Client: The target is the DUF2188 domain-containing protein from Flavobacterium noncentrifugens: MEHSIHITKTPQGWAAKCSSKCAVLFASENKNAAVLGAIEAAKRLYGKAIVFIHGIDGRILEERNI

The starting antibody Fv, numbered sequentially along each chain, is: VH: QVQLKQSGPGLVQPSQSLSITCTVSGFSLTKYDIHWVRQSPGKGLEWLGVIDDDDKTAYNTPFTSRLSINKDNSKSQVFFKMNSLQSNDTAIYYCAREEVDYGITFDYWGQGTLVTVSA VL: DILLTQSPVILSVSPGERVSFSCRASQSVEDGLHWYQQRTNGSPRLLIKYADELESGIPSRFSGSGSGTDFTLSINSVESEDIADYYCQQGFHGPPTFGAGTKLELK

This is the structural model for those sequences.
Amino acid sequence: MEHSIHITKTPQGWAAKCSSKCAVLFASENKNAAVLGAIEAAKRLYGKAIVFIHGIDGRILEERNI
Amino acid sequence: QVQLKQSGPGLVQPSQSLSITCTVSGFSLTKYDIHWVRQSPGKGLEWLGVIDDDDKTAYNTPFTSRLSINKDNSKSQVFFKMNSLQSNDTAIYYCAREEVDYGITFDYWGQGTLVTVSA
Amino acid sequence: DILLTQSPVILSVSPGERVSFSCRASQSVEDGLHWYQQRTNGSPRLLIKYADELESGIPSRFSGSGSGTDFTLSINSVESEDIADYYCQQGFHGPPTFGAGTKLELK
Repeated sequence: MEHSIHITKTPQGWAAKCSSKCAVLFASENKNAAVLGAIEAAKRLYGKAIVFIHGIDGRILEERNI
Repeated sequence: QVQLKQSGPGLVQPSQSLSITCTVSGFSLTKYDIHWVRQSPGKGLEWLGVIDDDDKTAYNTPFTSRLSINKDNSKSQVFFKMNSLQSNDTAIYYCAREEVDYGITFDYWGQGTLVTVSA
Repeated sequence: DILLTQSPVILSVSPGERVSFSCRASQSVEDGLHWYQQRTNGSPRLLIKYADELESGIPSRFSGSGSGTDFTLSINSVESEDIADYYCQQGFHGPPTFGAGTKLELK
């Protein structure tokens, strides 16, 4: 199964998770840092993944294939 | 104790504007996003828009041209304004707090504001 | 936008019976499906979040299950105070959307 990683806005900045049940994979106050860190964590943990960056309303603003 | 209290009911003439104030207590608007949802016989529960902790907004596509959401963090107030109301805008309008978590859930809701647009 | 289809429209039951509410999503929402109760003249009340997590203060007779596209809310022994409308909601794959609701009523 292909892994999905979701990056969402939080009060502390941005956080990446694989599901509601998984721990935060990466977080940063800076959006670009959160995206880059999430990509590196996803490569390390899963090898292949799709990373989705969400807007504050849940819309997918960007997606990155790893 | 978390509360969201909305300004009272409204009778609105066609093409007029609607304004609702949501006053919150028990939490800070600098830490939580506030959403607006309406409930009508025709479309049920319908998400309208959000203002986040950092004053960013997003609106549901049909409302982009006529909806604005603002807030005053120091007064703990969120302001909903919708222009050009028509009869199918008759609904109960709610403000709701998004839980600080992974996806969008609404853990506390205002009491609702019934808005009637005369035919 | 993701369409949530709830069934049945109306559930009629006697107190003490077990009931189940169905919500089907038009595409996978993973575990991002939430359930609300709305009593007559009341606001929606969060019951279950992320498919199966009971919200604080909600009686343990409520439970949720499912993932992907098919989700179920259950009450294992209906009480008279449970008479209400029940809605599912997703807010993870696109803008938040709600099902049309299921009305629970007493026979």

Consultant: All structures and binding outcomes here are computed predictions, not measurements.

Client: I'm considering ordering a mutant with VH D52->Q and V100->F plus VL G94->S and P95->Q. VH D52 salt-bridges target K9, VH V100 touches target P11, VL G94 hydrogen-bonds to target G58, and VL P95 meets target R59. Is binding better or worse?

Consultant: Far worse, by prediction. VH F100 spreads across target K9 to P11, but VH Q52 loses the salt bridge and VL S94 the backbone hydrogen bond. Those losses may outweigh the added packing.

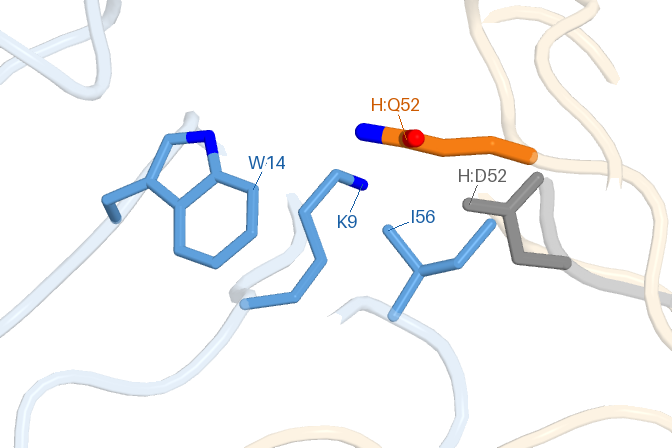
VH D52->Q, with the old side chain gray, the new one orange, and target K9, W14 and I56 blue. These views use one predicted model apiece and draw its polar contacts as dashes; the description keeps to bonds found in a majority of the models.

Client: What do you expect from VH Y59->F and D101->S with VL Y50->W and G94->H? VH Y59, VL Y50 and VL G94 hydrogen-bond to target R59, K21 and G58 respectively, while VH D101 grazes target K17.

Consultant: Probably greatly diminished binding. No reliable pose emerges, so contacts cannot explain it.

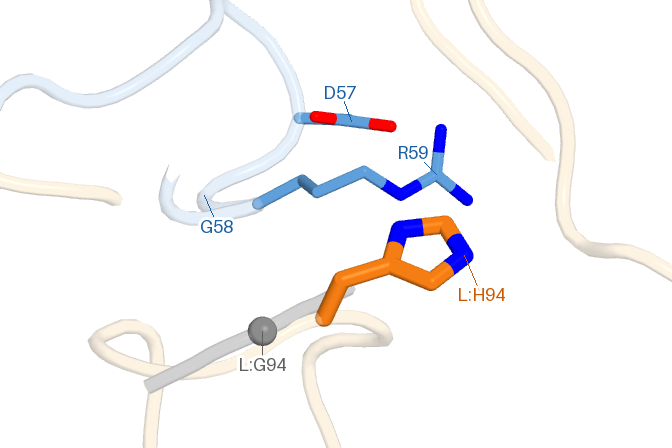
VL G94->H beside target D57, G58 and R59.

Client: Hypothetically, would VH D52->I with VL D52->W make binding worse or better? These aspartates pair with target K9 and K21 respectively.

Consultant: Much worse, as modelled. Both replacements rest against the lysines without balancing their charge, and VH D53 loses its bridge to target K9 too. Hydrophobic contact seems a poor substitute here.

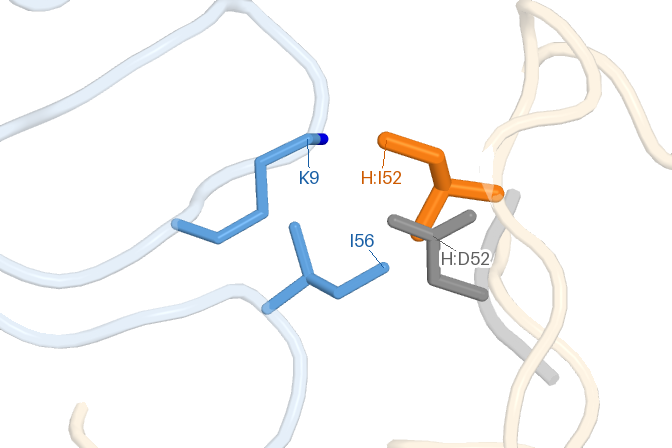
VH D52->I beside target K9 and I56.

Client: Would VH I34->V with VL P96->L compromise the hold? VH I34 has no stable target contact, and VL P96 only brushes target D57.

Consultant: Unlikely; the predicted hold tightens, making this the best design so far. Neither residue gains contacts. Elsewhere, VH V50 reaches target D57 and VL F92 reaches target H54, while a bridge to target K21 and packing against target R59 disappear. A subtle repositioning may be responsible.

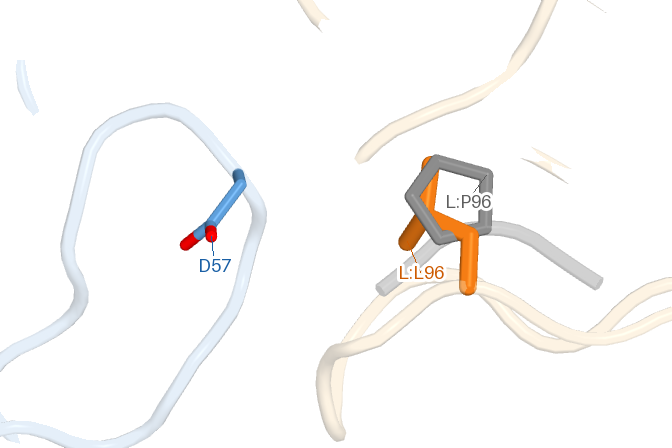
VL P96->L beside target D57.

Client: Building on that, take VH D53->F, K56->E and Y102->P with VL H93->D. VH D53 bridges target K9, and VH Y102 covers target H6, K17, S19 and S20. VH K56 skims target I56, and VL H93 target G58 and I60. My colleague expects poorer binding. Do you?

Consultant: No, predicted binding is stronger, and all four mutations carry forward. VH F53 lies along target K9 to P11, while VH E56 and D54 now bridge that lysine. VH P102 keeps contact with target K17, and VL D93 hydrogen-bonds to the backbone of target I60. Adding packing while preserving charge pairing plausibly helps, though no single mutation can be credited.

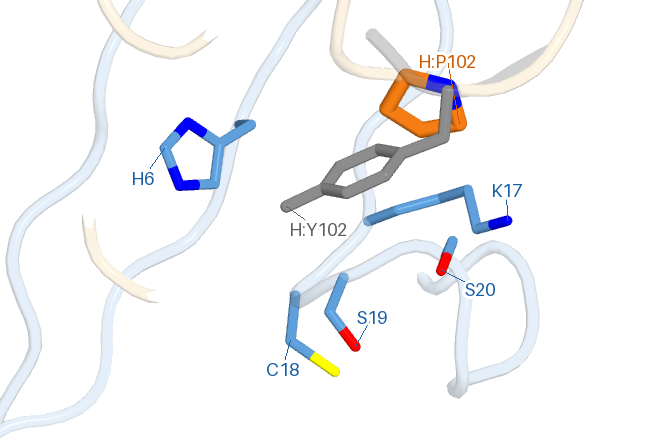
VH Y102->P beside target H6, K17, S19 and S20.

Client: Do VH D54->S, Y59->M and I104->F with VL L96->R cost us anything? VH D54 bridges target K9, and VH Y59 grazes target R59. VH I104 rests on target D57, which VL L96 brushes.

Consultant: Yes, a large loss is predicted. VH F104 shifts to target T8 and H54, and VL R96 bonds to the backbone of target D57. However, VH positions 52 and 54 both lose their bridges to target K9, a likely cost.

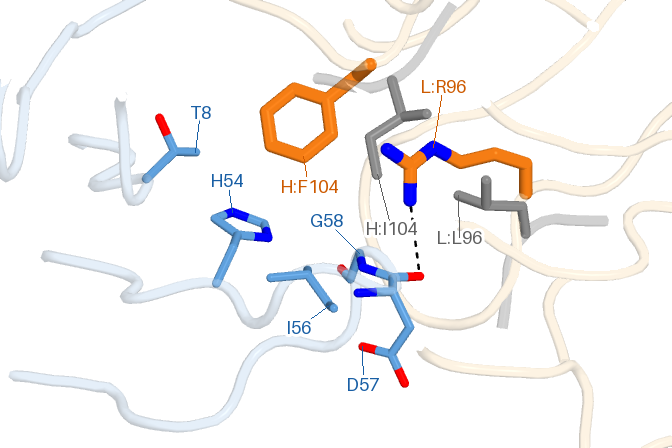
VH I104->F and VL L96->R beside target T8, H54 and D57.

Client: Before I order VH E56->Y with A58->L, is it better or worse than the best design so far? VH E56 bridges target K9, and VH A58 sits against target I56 and D57.

Consultant: Worse; computed binding drops sharply. VH Y56 only skims target K9 and I56, while VH L58 keeps the same partners. Lost charge pairing or crowding by leucine could explain it.

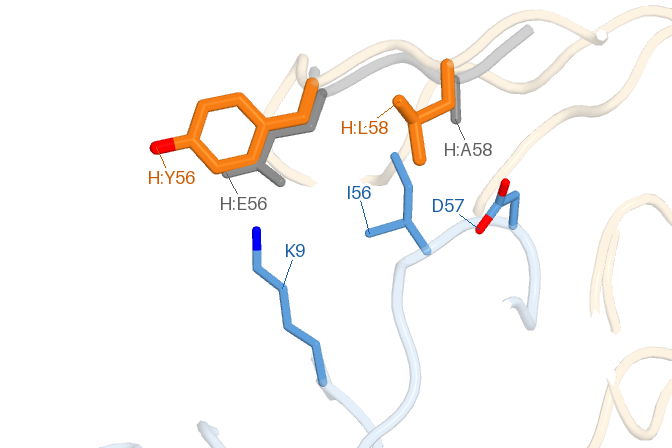
VH A58->L and E56->Y beside target K9, I56 and D57.

Client: What is the expected outcome of VH D33->N with E98->S? VH D33 makes no lasting contact, and VH E98 just reaches target I56.

Consultant: Probably improved binding, so this becomes the best design so far. VH N33 grazes target I56, and VH S98 has no stable contact. VH V100, however, gains a backbone hydrogen bond to target T8 and packing against target T10 and P11. Removing two acids without charged target partners may let CDR-H3 settle closer.

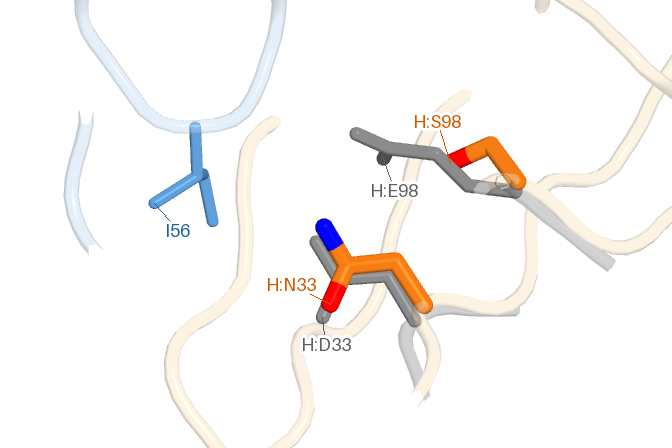
VH D33->N and E98->S beside target I56.

Client: Suppose we add VL Y50->L and F92->W. VL Y50 lies against target S20 and K21, and VL F92 against target H6, F52 and I60. Worse or better?

Consultant: Worse, by prediction. VL L50 loses contact. VL W92 meets target H6 and S19 and makes a backbone hydrogen bond with target H54, but leaves target F52 and I60. Either loss of packing could matter.

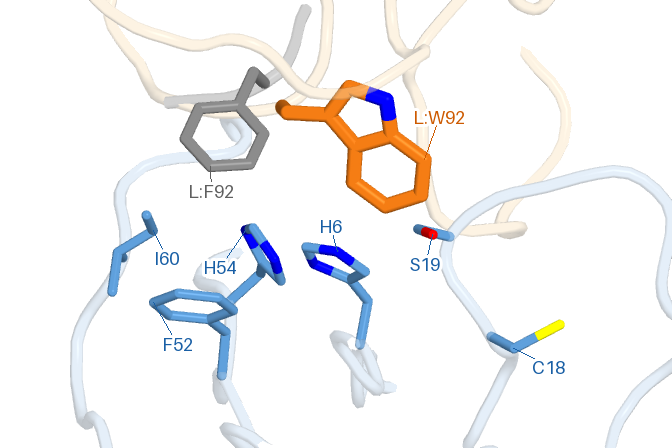
VL F92->W beside target H6, S19, F52, H54 and I60.

Client: Would VH V50->W, D54->K and P102->K with VL D93->E loosen the hold? VH V50 contacts target I56 and D57, and VH D54 bridges target K9. VH P102 now meets target H6, T8 and K17, and VL D93 bonds to target I60.

Consultant: Yes, the prediction is a severe loss. Without a dependable pose, I can only suspect crowding by tryptophan or repulsion between the new lysines and the target's.

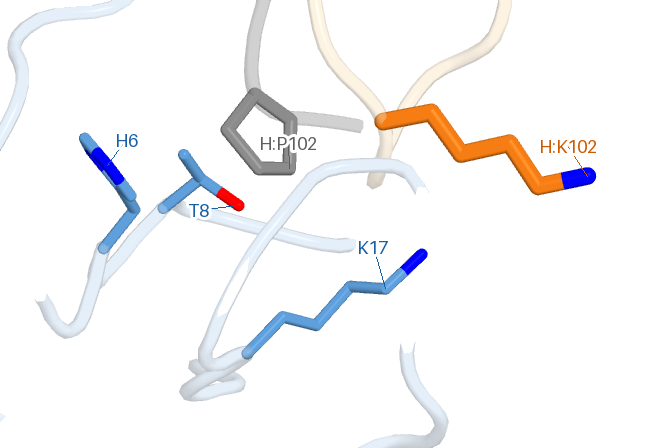
VH P102->K, overlaid on the earlier design's pose, beside target H6, T8 and K17.

Client: My colleague thinks VH T57->M and I104->K with VL D52->Q and D93->L weaken binding. In that order, the originals graze target I56, touch target D57, bridge target K21 and bond to target I60. Your opinion?

Consultant: The predictions agree, by a wide margin. VH K104 touches target D57 and G58 without forming a salt bridge. VL Q52 loses its bridge, VL L93 its hydrogen bond, and VH V100 its bond to target T8. These polar losses probably add up.

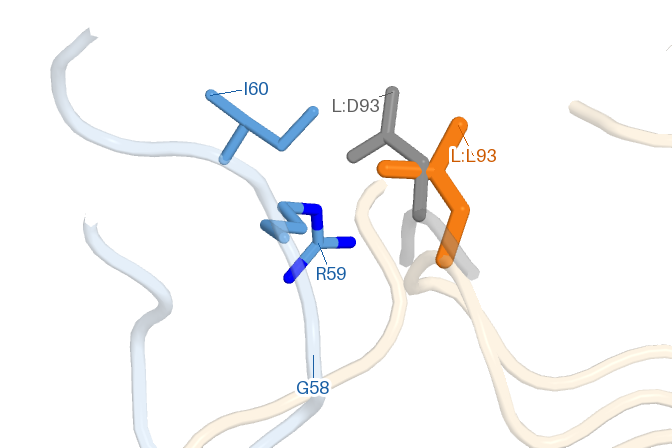
VL D93->L beside target G58, R59 and I60.

Client: Is there a cost to VH I104->V with VL P95->T? VH I104 leans on target D57, and VL P95 now only skims target R59.

Consultant: Yes, a heavy one in predicted binding. VH V104 scarcely reaches the target, VL T95 loses contact, and VL G94 loses its bond to target G58. Even modest substitutions may disturb the neighboring backbone.

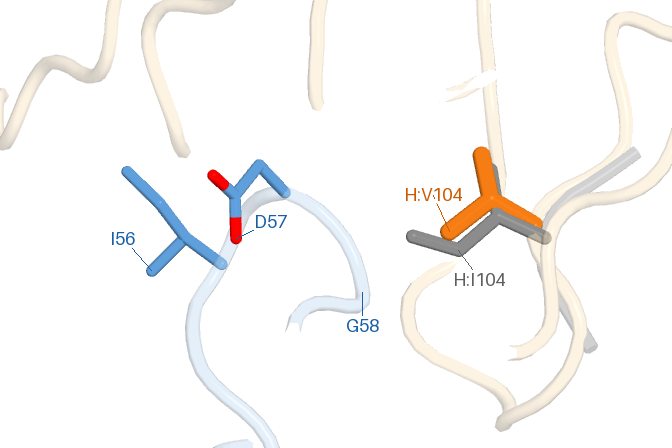
VH I104->V beside target I56, D57 and G58.

Client: I might order VH V100->A with VL E53->D. VH V100 bonds to target T8 and touches target T10 and P11, while VL E53 rests against target K21. Better or worse?

Consultant: Neither; predicted binding is about the same, so the best design so far stays. Contact with target P11 and K21 fades at these positions, but VH A100 keeps the backbone bond, which may matter more.

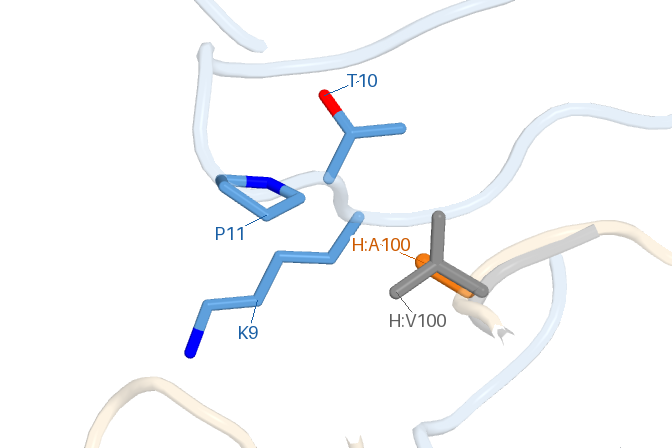
VH V100->A beside target K9, T10 and P11.

Client: What should I expect from VH D52->E with P102->D? VH D52 bridges target K9 and touches target I56, and VH P102 fits against target H6, T8 and K17.

Consultant: Probably much weaker binding. In the model, VH E52 loses the bridge despite keeping its charge, suggesting that length matters. VH D102 also retains little of proline's packing.

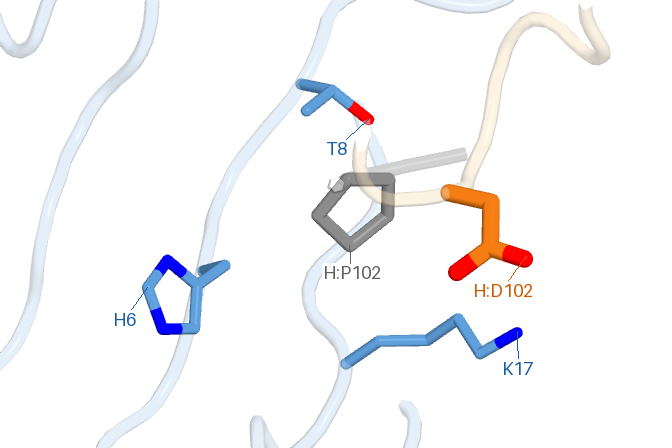
VH P102->D beside target H6, T8 and K17.

Client: Would VL D31->S with G94->P make it worse or better? VL D31 hydrogen-bonds to target S20, and VL G94 pairs backbone to backbone with target G58.

Consultant: Far worse, as computed, with no trustworthy pose. Proline restricts the backbone and lacks an amide hydrogen, but serine and histidine here also accompany large losses, so glycine's smallness or flexibility may be needed.

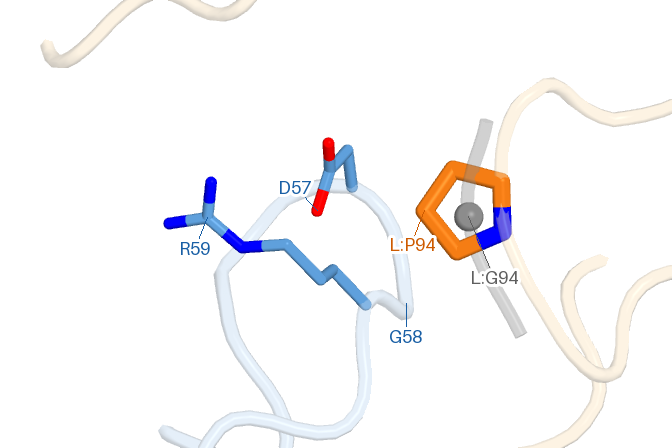
VL G94->P beside target D57, G58 and R59.

Client: Which design is best overall?

Consultant: The one combining VH D33->N, I34->V, D53->F, K56->E, E98->S and Y102->P with VL H93->D and P96->L. Its interface is confidently modelled, and its predicted binding is far better than the starting design's: VH: QVQLKQSGPGLVQPSQSLSITCTVSGFSLTKYNVHWVRQSPGKGLEWLGVIDFDDETAYNTPFTSRLSINKDNSKSQVFFKMNSLQSNDTAIYYCARSEVDPGITFDYWGQGTLVTVSA VL: DILLTQSPVILSVSPGERVSFSCRASQSVEDGLHWYQQRTNGSPRLLIKYADELESGIPSRFSGSGSGTDFTLSINSVESEDIADYYCQQGFDGPLTFGAGTKLELK

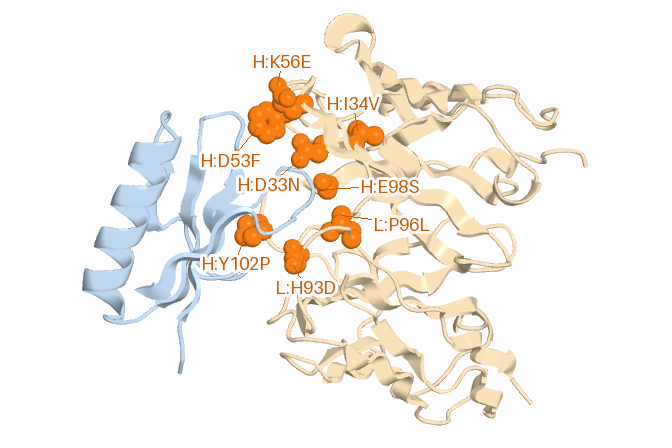
The final complex, with the target pale blue, the binder pale orange and the mutated side chains as orange spheres.

Client: What does this target want from a binder?

Consultant: The predictions favor aspartates facing its lysines: VH D52 and D54 at target K9, VH D101 at target K17, and VL D52 at target K21. They favor aromatic packing from VH F53, VL Y50 and VL F92, compact proline at VH 102, and nonpolar VH V50, A58 and I104 around target I56 and D57. Hydrogen bonds from VH V100, VL D93 and VL G94 to target T8, I60 and G58 round out the fit.

Because the mutations come in groups, individual roles remain inferences. Still, the predictions argue against replacing VL G94, resizing VH I104, charging VH 102, or disturbing the aspartates at VH 52, VH 54 and VL 52.